Reshaping a minibinder against a bacterial peptidase A2 domain

The binder covered a largely hydrophobic surface of a bacterial peptidase A2 domain-containing protein, formed by the target's N-terminus, several strands, a long loop and a short C-terminal helix, with charged residues scattered among them.

The target sequence: MFWVRFDPTRPDVRFWARLLSLRGIVWCEMVLDTGSSRTVLDERLLARAGYDLIASPKVTVTTASGRMEAKIVTVRQISALGISADDFPVLAMPLSQPLGIDGLLGLDFLRLRNLFCNFEKGILLTLPFSRNLTHRFALSAQIFAAL

The starting binder, a 64-residue design with two helices and four strands: MEWIEYTISPEARRELTNSPEFEDLLERAERVRVRVTDDDELVLDIVARIDGELRRLRFRFPLR

Predicted structure:
């Protein structure tokens, strides 16, 4: 289980992601984007992190503003909202500088856990998927006594 | 049926939420309900089978 607080008065939901790059750890300010099938990172951030955009495959993507060219970059690891994804393909494309964001976290990443959002209190929460299991649960009584 | 209620101190929160046992409880739960109270608490209502018995567990987490 993982949660972060966000400012619910903003027009978007922002949080930090950790990018493990060839040059170390890069912190990325991300926007929650349940309207996108793909996660996007700013192409300049990826270049500064040491990813080779020239050698990366090109794709055409459809956006609300039309068709755009992007690159596919497989990042070593991206972590956000209690989720870590290794060798994760992202779209590299230019993002608006005035907005000050580094990327959009799309459904390809978000679908890895259950996502809950409370706009009244500004809480973004992830929970593991429920399994249909008949196995015995063995939560330690010592953990409960300490609580 | 009655809820077994736990109030999780900020000091105990990381130990509980990082525990494999708590993660397994969430994964095996038949129902999980999430709410945030006016007192800034995150509340998880969990229904799960433990030793063949259906248990109702309530976890309260301060959000400070």

All structures and binding outcomes here were computed, and none was measured. Each candidate was made from the working design, the best so far, and compared with it.

The first candidate was R13K/S19N. The binder's R13, in the first helix, rested against the target's W3, while S19, in the following loop, grazed the target's I143. The pair was predicted to be neutral and was not kept. The model could not place this candidate reliably, so the tie said little about either position.

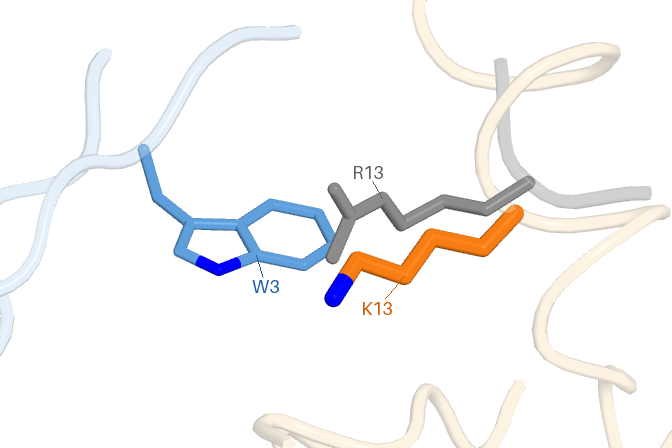
R13K near the target's W3, with the old side chain gray, the new one orange and target residues blue. In every panel, a dashed line is a polar contact in that particular model; the text goes by what most predictions agree on, which may be fewer bonds.

I8V shortened a binder loop residue that touched the target's L147. The modelled interface improved, and this became the working design. Valine still reached L147, while the binder's L26 lost touch with the target's L127. These contacts did not explain the gain.

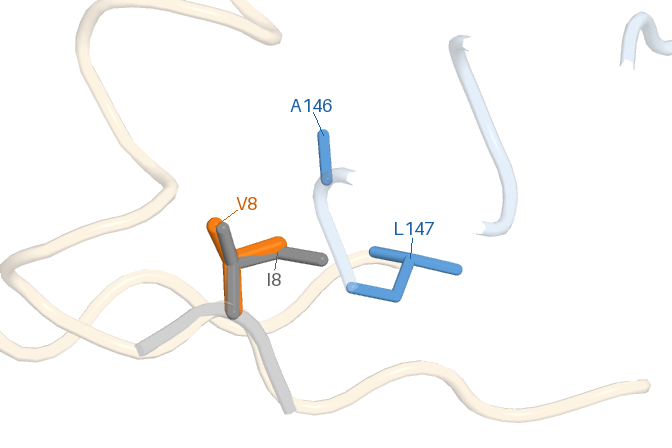
I8V beside the target's A146 and L147.

L42Y/R49Y put two tyrosines on the third strand, where L42 lay against the target's W3 and L125, and R49 brushed its H135 and F137. The candidate was predicted to bind worse and was dropped. It had no dependable pose. Tyrosine may have been too bulky for the space leucine filled, though R49Y could also have contributed.

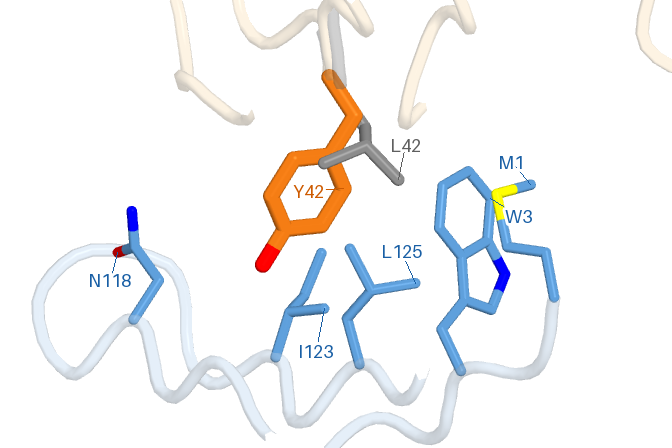
L42Y among the target's M1, W3, N118, I123 and L125.

I50V/F61L trimmed two hydrophobic residues. I50, on the third strand, met the target's F137 and L139, and F61, on the fourth, met its M1 and W3. By the model, this candidate was less likely to bind, so the working design stood. Its placement was uncertain. Losing the aromatic ring beside M1 and W3 was a possible cause, but the replacements were not tested separately.

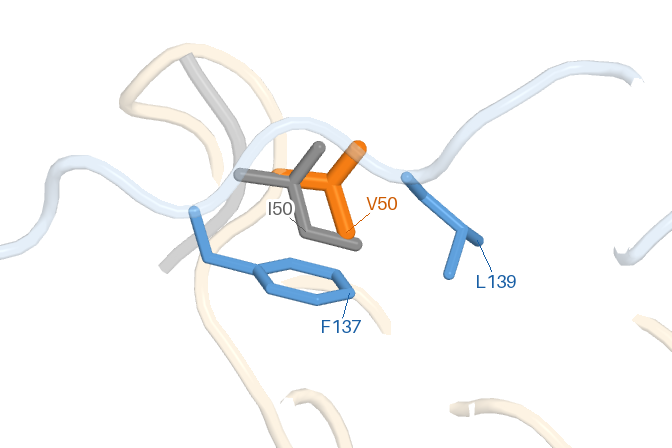
I50V next to the target's F137 and L139.

E23Q/E27R removed two acids from the second helix. E23 hydrogen-bonded to the backbone of the target's M1 and formed a salt bridge with its R113. E27 lay against the target's P128 and held its R131 through a salt bridge and a backbone hydrogen bond. The pair was predicted to be harmful and was discarded. No reliable pose emerged, but neither new residue could form a salt bridge with arginine, and the binder's R27 might have repelled R131.

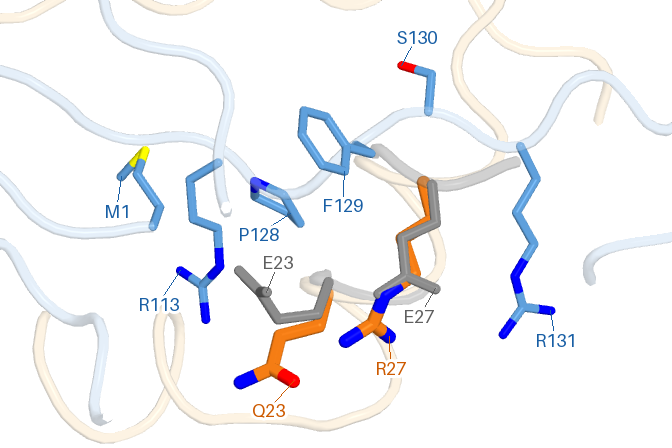
E23Q and E27R facing the target's M1, R113, P128 and R131.

In E23L/D40S, the binder gave up E23, with its links to the target's M1 and R113, and D40, a third-strand residue then paired with the target's R5. The modelled interface deteriorated sharply, and the pair was rejected. The model settled on no clear arrangement. Removing acidic partners from separate target arginines probably hurt, although the share of each replacement was unknown.

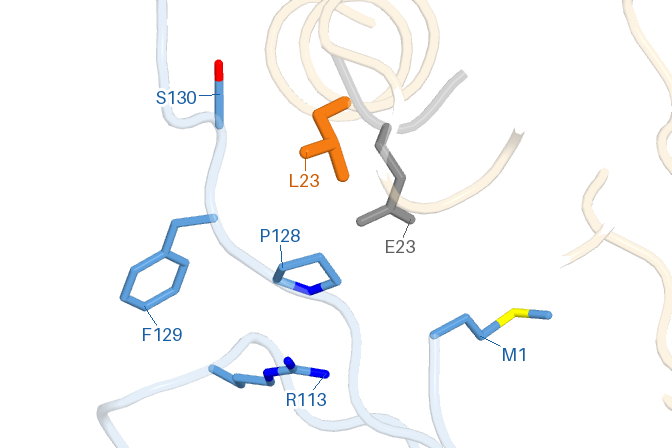
E23L near the target's M1, R113 and P128.

R28N shortened a residue at the end of the second helix that leaned on the target's H135 and F137. It was predicted to be harmless, but offered no gain and was not adopted. Asparagine kept only the F137 contact, and the binder's V34 lost the target's F116. Arginine's length and charge seemed dispensable in this setting.

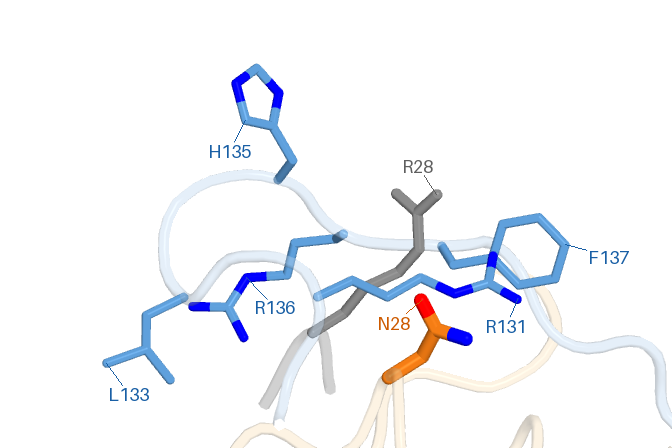
R28N alongside the target's L133, H135 and F137.

D24E/I50V lengthened an acid in the second helix that only skimmed the target's F137, and again trimmed I50, which sat against F137 and L139. The candidate was predicted to bind better, and both replacements were carried forward. E24 lay against F137 and hydrogen-bonded to the target's H135, plausibly thanks to its extra methylene. V50 kept isoleucine's partners and added the target's A138, while the binder's R28 reached the target's L133. Valine was evidently tolerated here, which cast suspicion on F61L in the earlier pair.

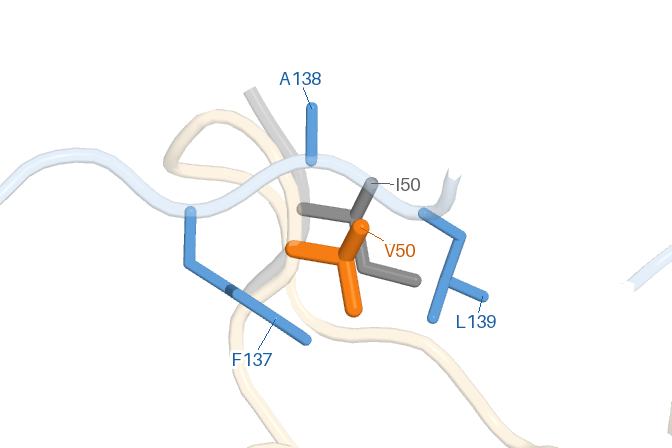
I50V against the target's F137, A138 and L139.

E30L replaced a second-strand residue that had no consistent contact with the target. This was predicted to be deleterious and was left behind. Leucine found no steady partner either, and the hydrogen bond from the binder's E24 to the target's H135 disappeared, as did contacts from T17 to the target's M1 and V50 to its A138. The effect was presumably indirect, perhaps a shift in how the binder sat.

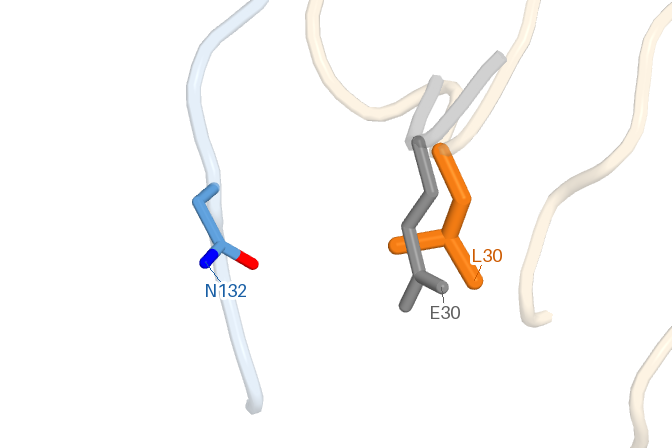
E30L near the target's N132.

Y6Q/R13F altered the first strand and first helix. Y6 covered the target's F144 and L147, and R13 rested on its W3. The model made this candidate far less likely to bind, and it was set aside. There was no trustworthy pose to inspect. Glutamine would probably cover that hydrophobic patch less well than tyrosine, though the rigid ring at 13 might also have fitted poorly.

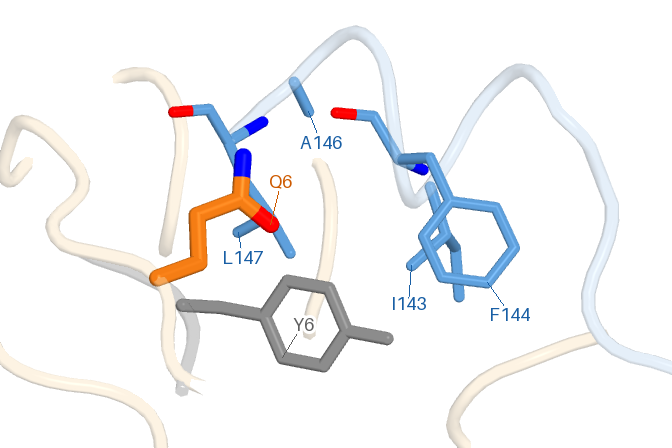
Y6Q, overlaid on the earlier design's pose, near the target's I143, F144, A146 and L147.

E24D/L44F shortened the acid that touched the target's H135 and F137, and enlarged L44, a third-strand residue against the target's M1. Predicted binding was much worse, so neither was kept. The complex could not be modelled with confidence. Earlier working designs had accommodated D24, making crowding by phenylalanine a reasonable suspect, possibly compounded by losing the bond to H135.

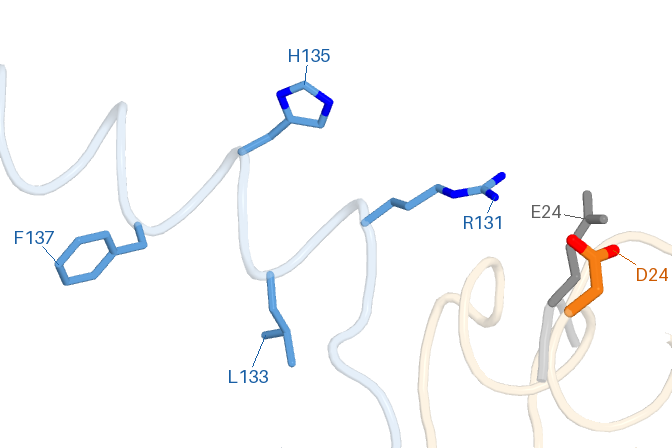
E24D near the target's R131, L133, H135 and F137.

T7S/V34P changed two strand residues. T7 just reached the target's L147, while V34, on the second strand, sat on its F116 and L125. The pair was predicted to be beneficial and joined the working design. S7 stayed marginal and P34 kept valine's partners, but the binder's V32 now met the target's L127, and V36 its I123. Proline restricts the backbone and may have settled this strand against the target, though its effect was not isolated.

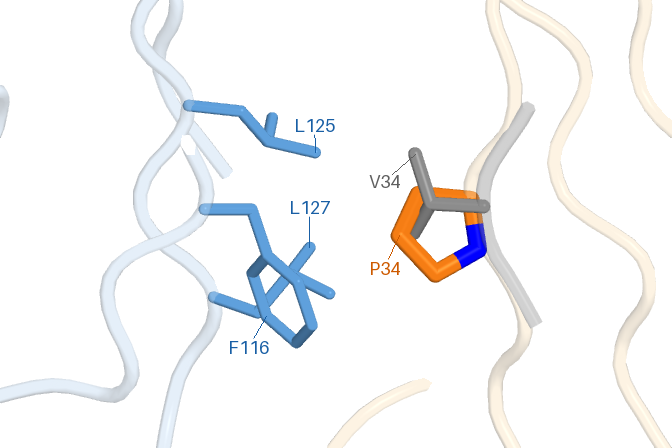
V34P against the target's F116, L125 and L127.

L16V/T17A made two neighbors in the first helix smaller. L16 contacted the target's I143, and T17 its M1 and W3. The modelled interface improved, and both were retained. V16 now met the target's L147, while A17 stayed against W3 and made a backbone-to-backbone hydrogen bond with M1. The binder's R14 gained contact with W3 and a hydrogen bond to its backbone, and L42 reached M1, although E23 lost the target's P128 and V32 its L127. Smaller side chains may have let the helix approach the target's N-terminus more closely.

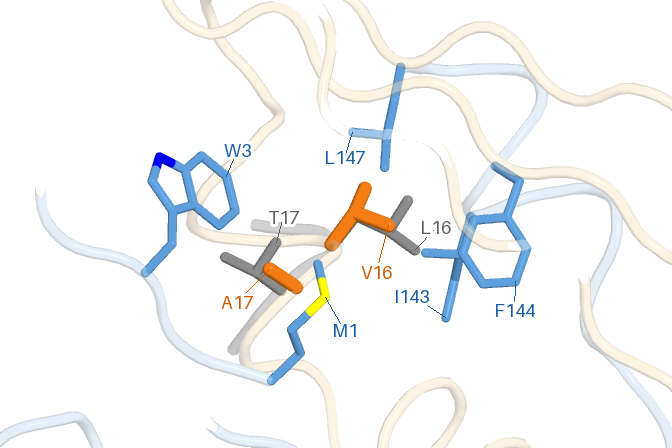
L16V and T17A near the target's M1, W3, I143, F144 and L147.

F59L removed a ring from the fourth strand. F59 had touched the target's F144 in the starting design but by now had no regular partner. The candidate was predicted to bind worse and was dropped. Leucine had no regular partner either, while the binder's E21 lost a hydrogen bond to the backbone of the target's S140, and D51 lost contact with its A138. The ring may have supported the binder's own core, keeping other residues in position.

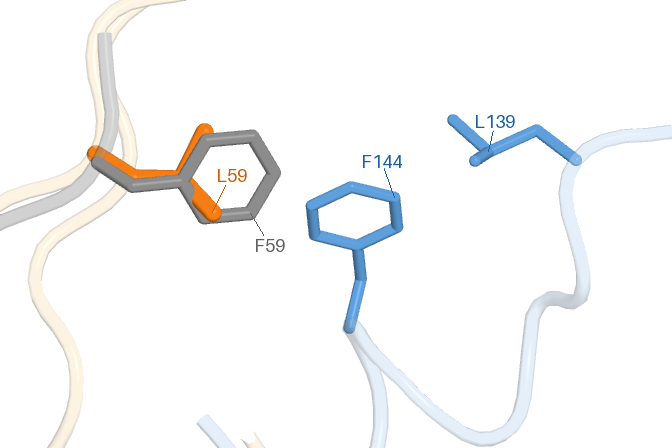
F59L near the target's L139 and F144.

A17H/E21R placed a larger residue in each helix. A17 touched the target's W3 and shared a backbone hydrogen bond with its M1. E21 lay against the target's S140 and I143 and bonded to the S140 backbone. The pair was predicted to be strongly harmful and was rejected. H17 touched only M1, R21 merely brushed I143, and the hydrogen bonds at both positions were gone. The binder's R14 also lost W3 and E24 lost the target's F137, though E23 regained its P128. Histidine may have wedged the first helix away, while arginine could not accept a hydrogen bond as glutamate can.

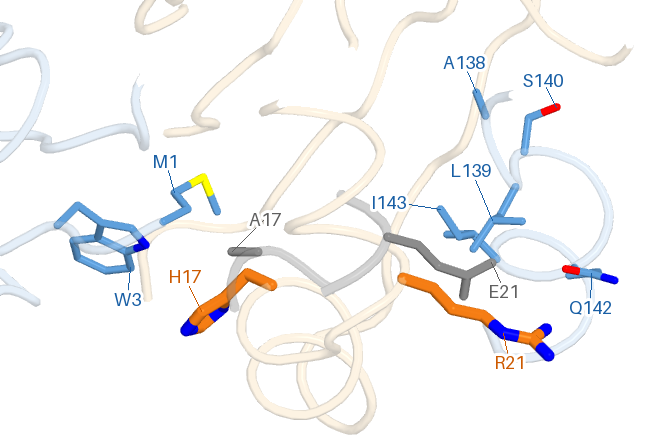
A17H and E21R near the target's M1, W3, S140 and I143.

V16R/L44Q exchanged hydrophobic residues for polar ones, where the binder's V16 met the target's L147 and L44 met its M1. The modelled interface deteriorated badly, leaving the working design unchanged. No convincing pose was found. Burying a charge or an amide against nonpolar side chains is usually costly, and either could have been responsible.

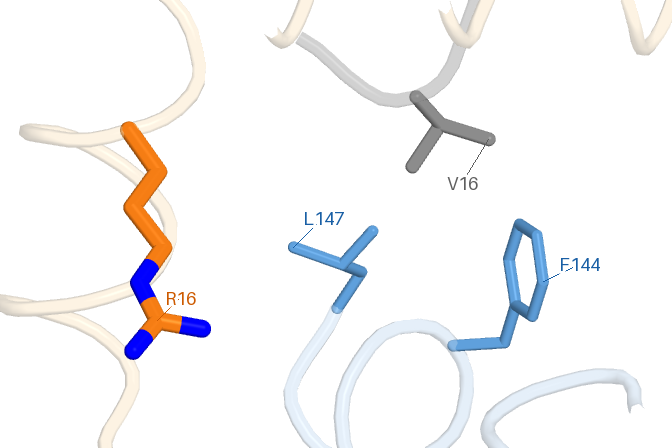
V16R, overlaid on the earlier design's pose, near the target's F144 and L147.

A12K/N18A changed two lightly engaged residues of the first helix. A12 had no persistent target contact, and N18 grazed the target's M1 and F2. The pair was predicted to be helpful and was carried forward. K12 reached the target's A146, while A18 only skimmed M1. The binder's E23 recovered the target's P128, and R28 touched its H135. Lysine's long aliphatic stem may have extended the interface, and alanine may have steadied the helix.

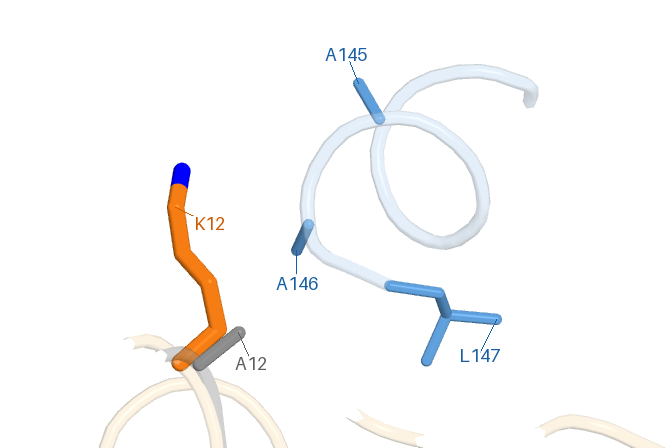
A12K beside the target's A145, A146 and L147.

V8I/T37S restored isoleucine where the binder's V8 touched the target's L147, and trimmed T37, a second-strand residue grazing the target's K121. Predicted binding was essentially unchanged, and the pair was not adopted. I8 only brushed L147, and S37 stayed marginal. The binder's D38 lost both a salt bridge to K121 and an unfavorable approach to the target's E120, changes that may have offset each other. Valine's earlier advantage thus appeared to depend on context.

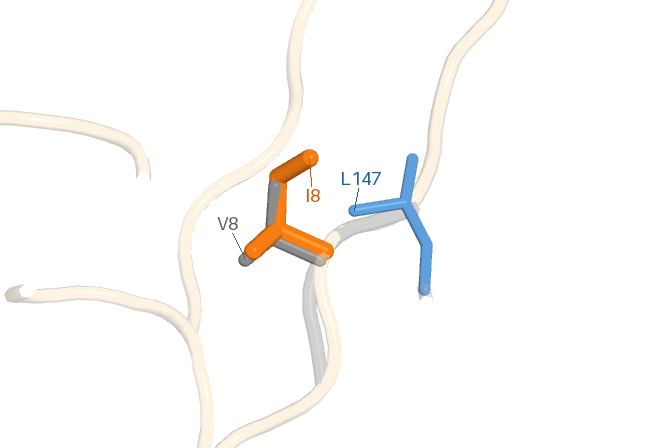
V8I beside the target's L147.

The best design overall was the one completed by A12K/N18A, carrying T7S/I8V/A12K/L16V/T17A/N18A/D24E/V34P/I50V. It had a confidently modelled interface and was predicted to bind far better than the start.

Its sequence: MEWIEYSVSPEKRREVAASPEFEELLERAERVRPRVTDDDELVLDIVARVDGELRRLRFRFPLR

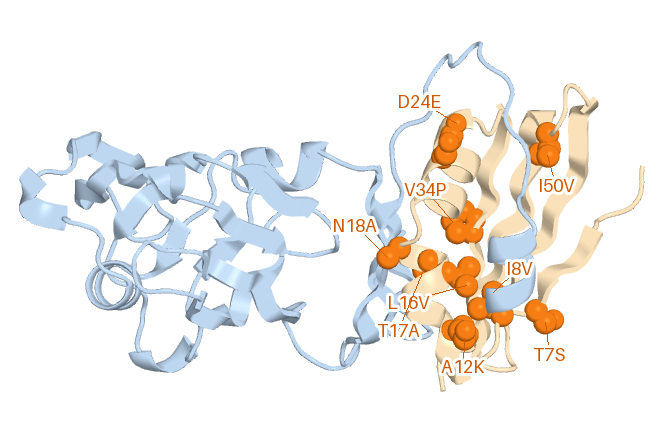
The whole final complex, with the target pale blue, the binder pale orange and side chains that differ from the start as orange spheres.

The predictions favored close hydrophobic cover of the target's M1 and W3, supplied by the binder's L42, L44 and F61, with a small residue at 17 and R13 and R14 alongside W3. They also favored an aromatic at binder position 6 and compact nonpolar residues at 8 and 16 around the target's C-terminal F144, A146 and L147. The binder's P34 and V36 suited the strand surface around the target's F116, I123 and L125, while L25 and V50 covered its F137.

Among polar contacts, the model favored acids at binder positions 23, 27 and 40, near the target's R113, R131 and R5, and glutamate at 24 to reach its H135. It argued against neutralizing those acids, reversing the charge at 21, adding bulk at 17, 42 or 44, and putting polar residues at 6, 16 or 44, although these warnings all came from paired replacements. Single replacements also favored keeping the binder's E30 and F59, even without steady target contacts.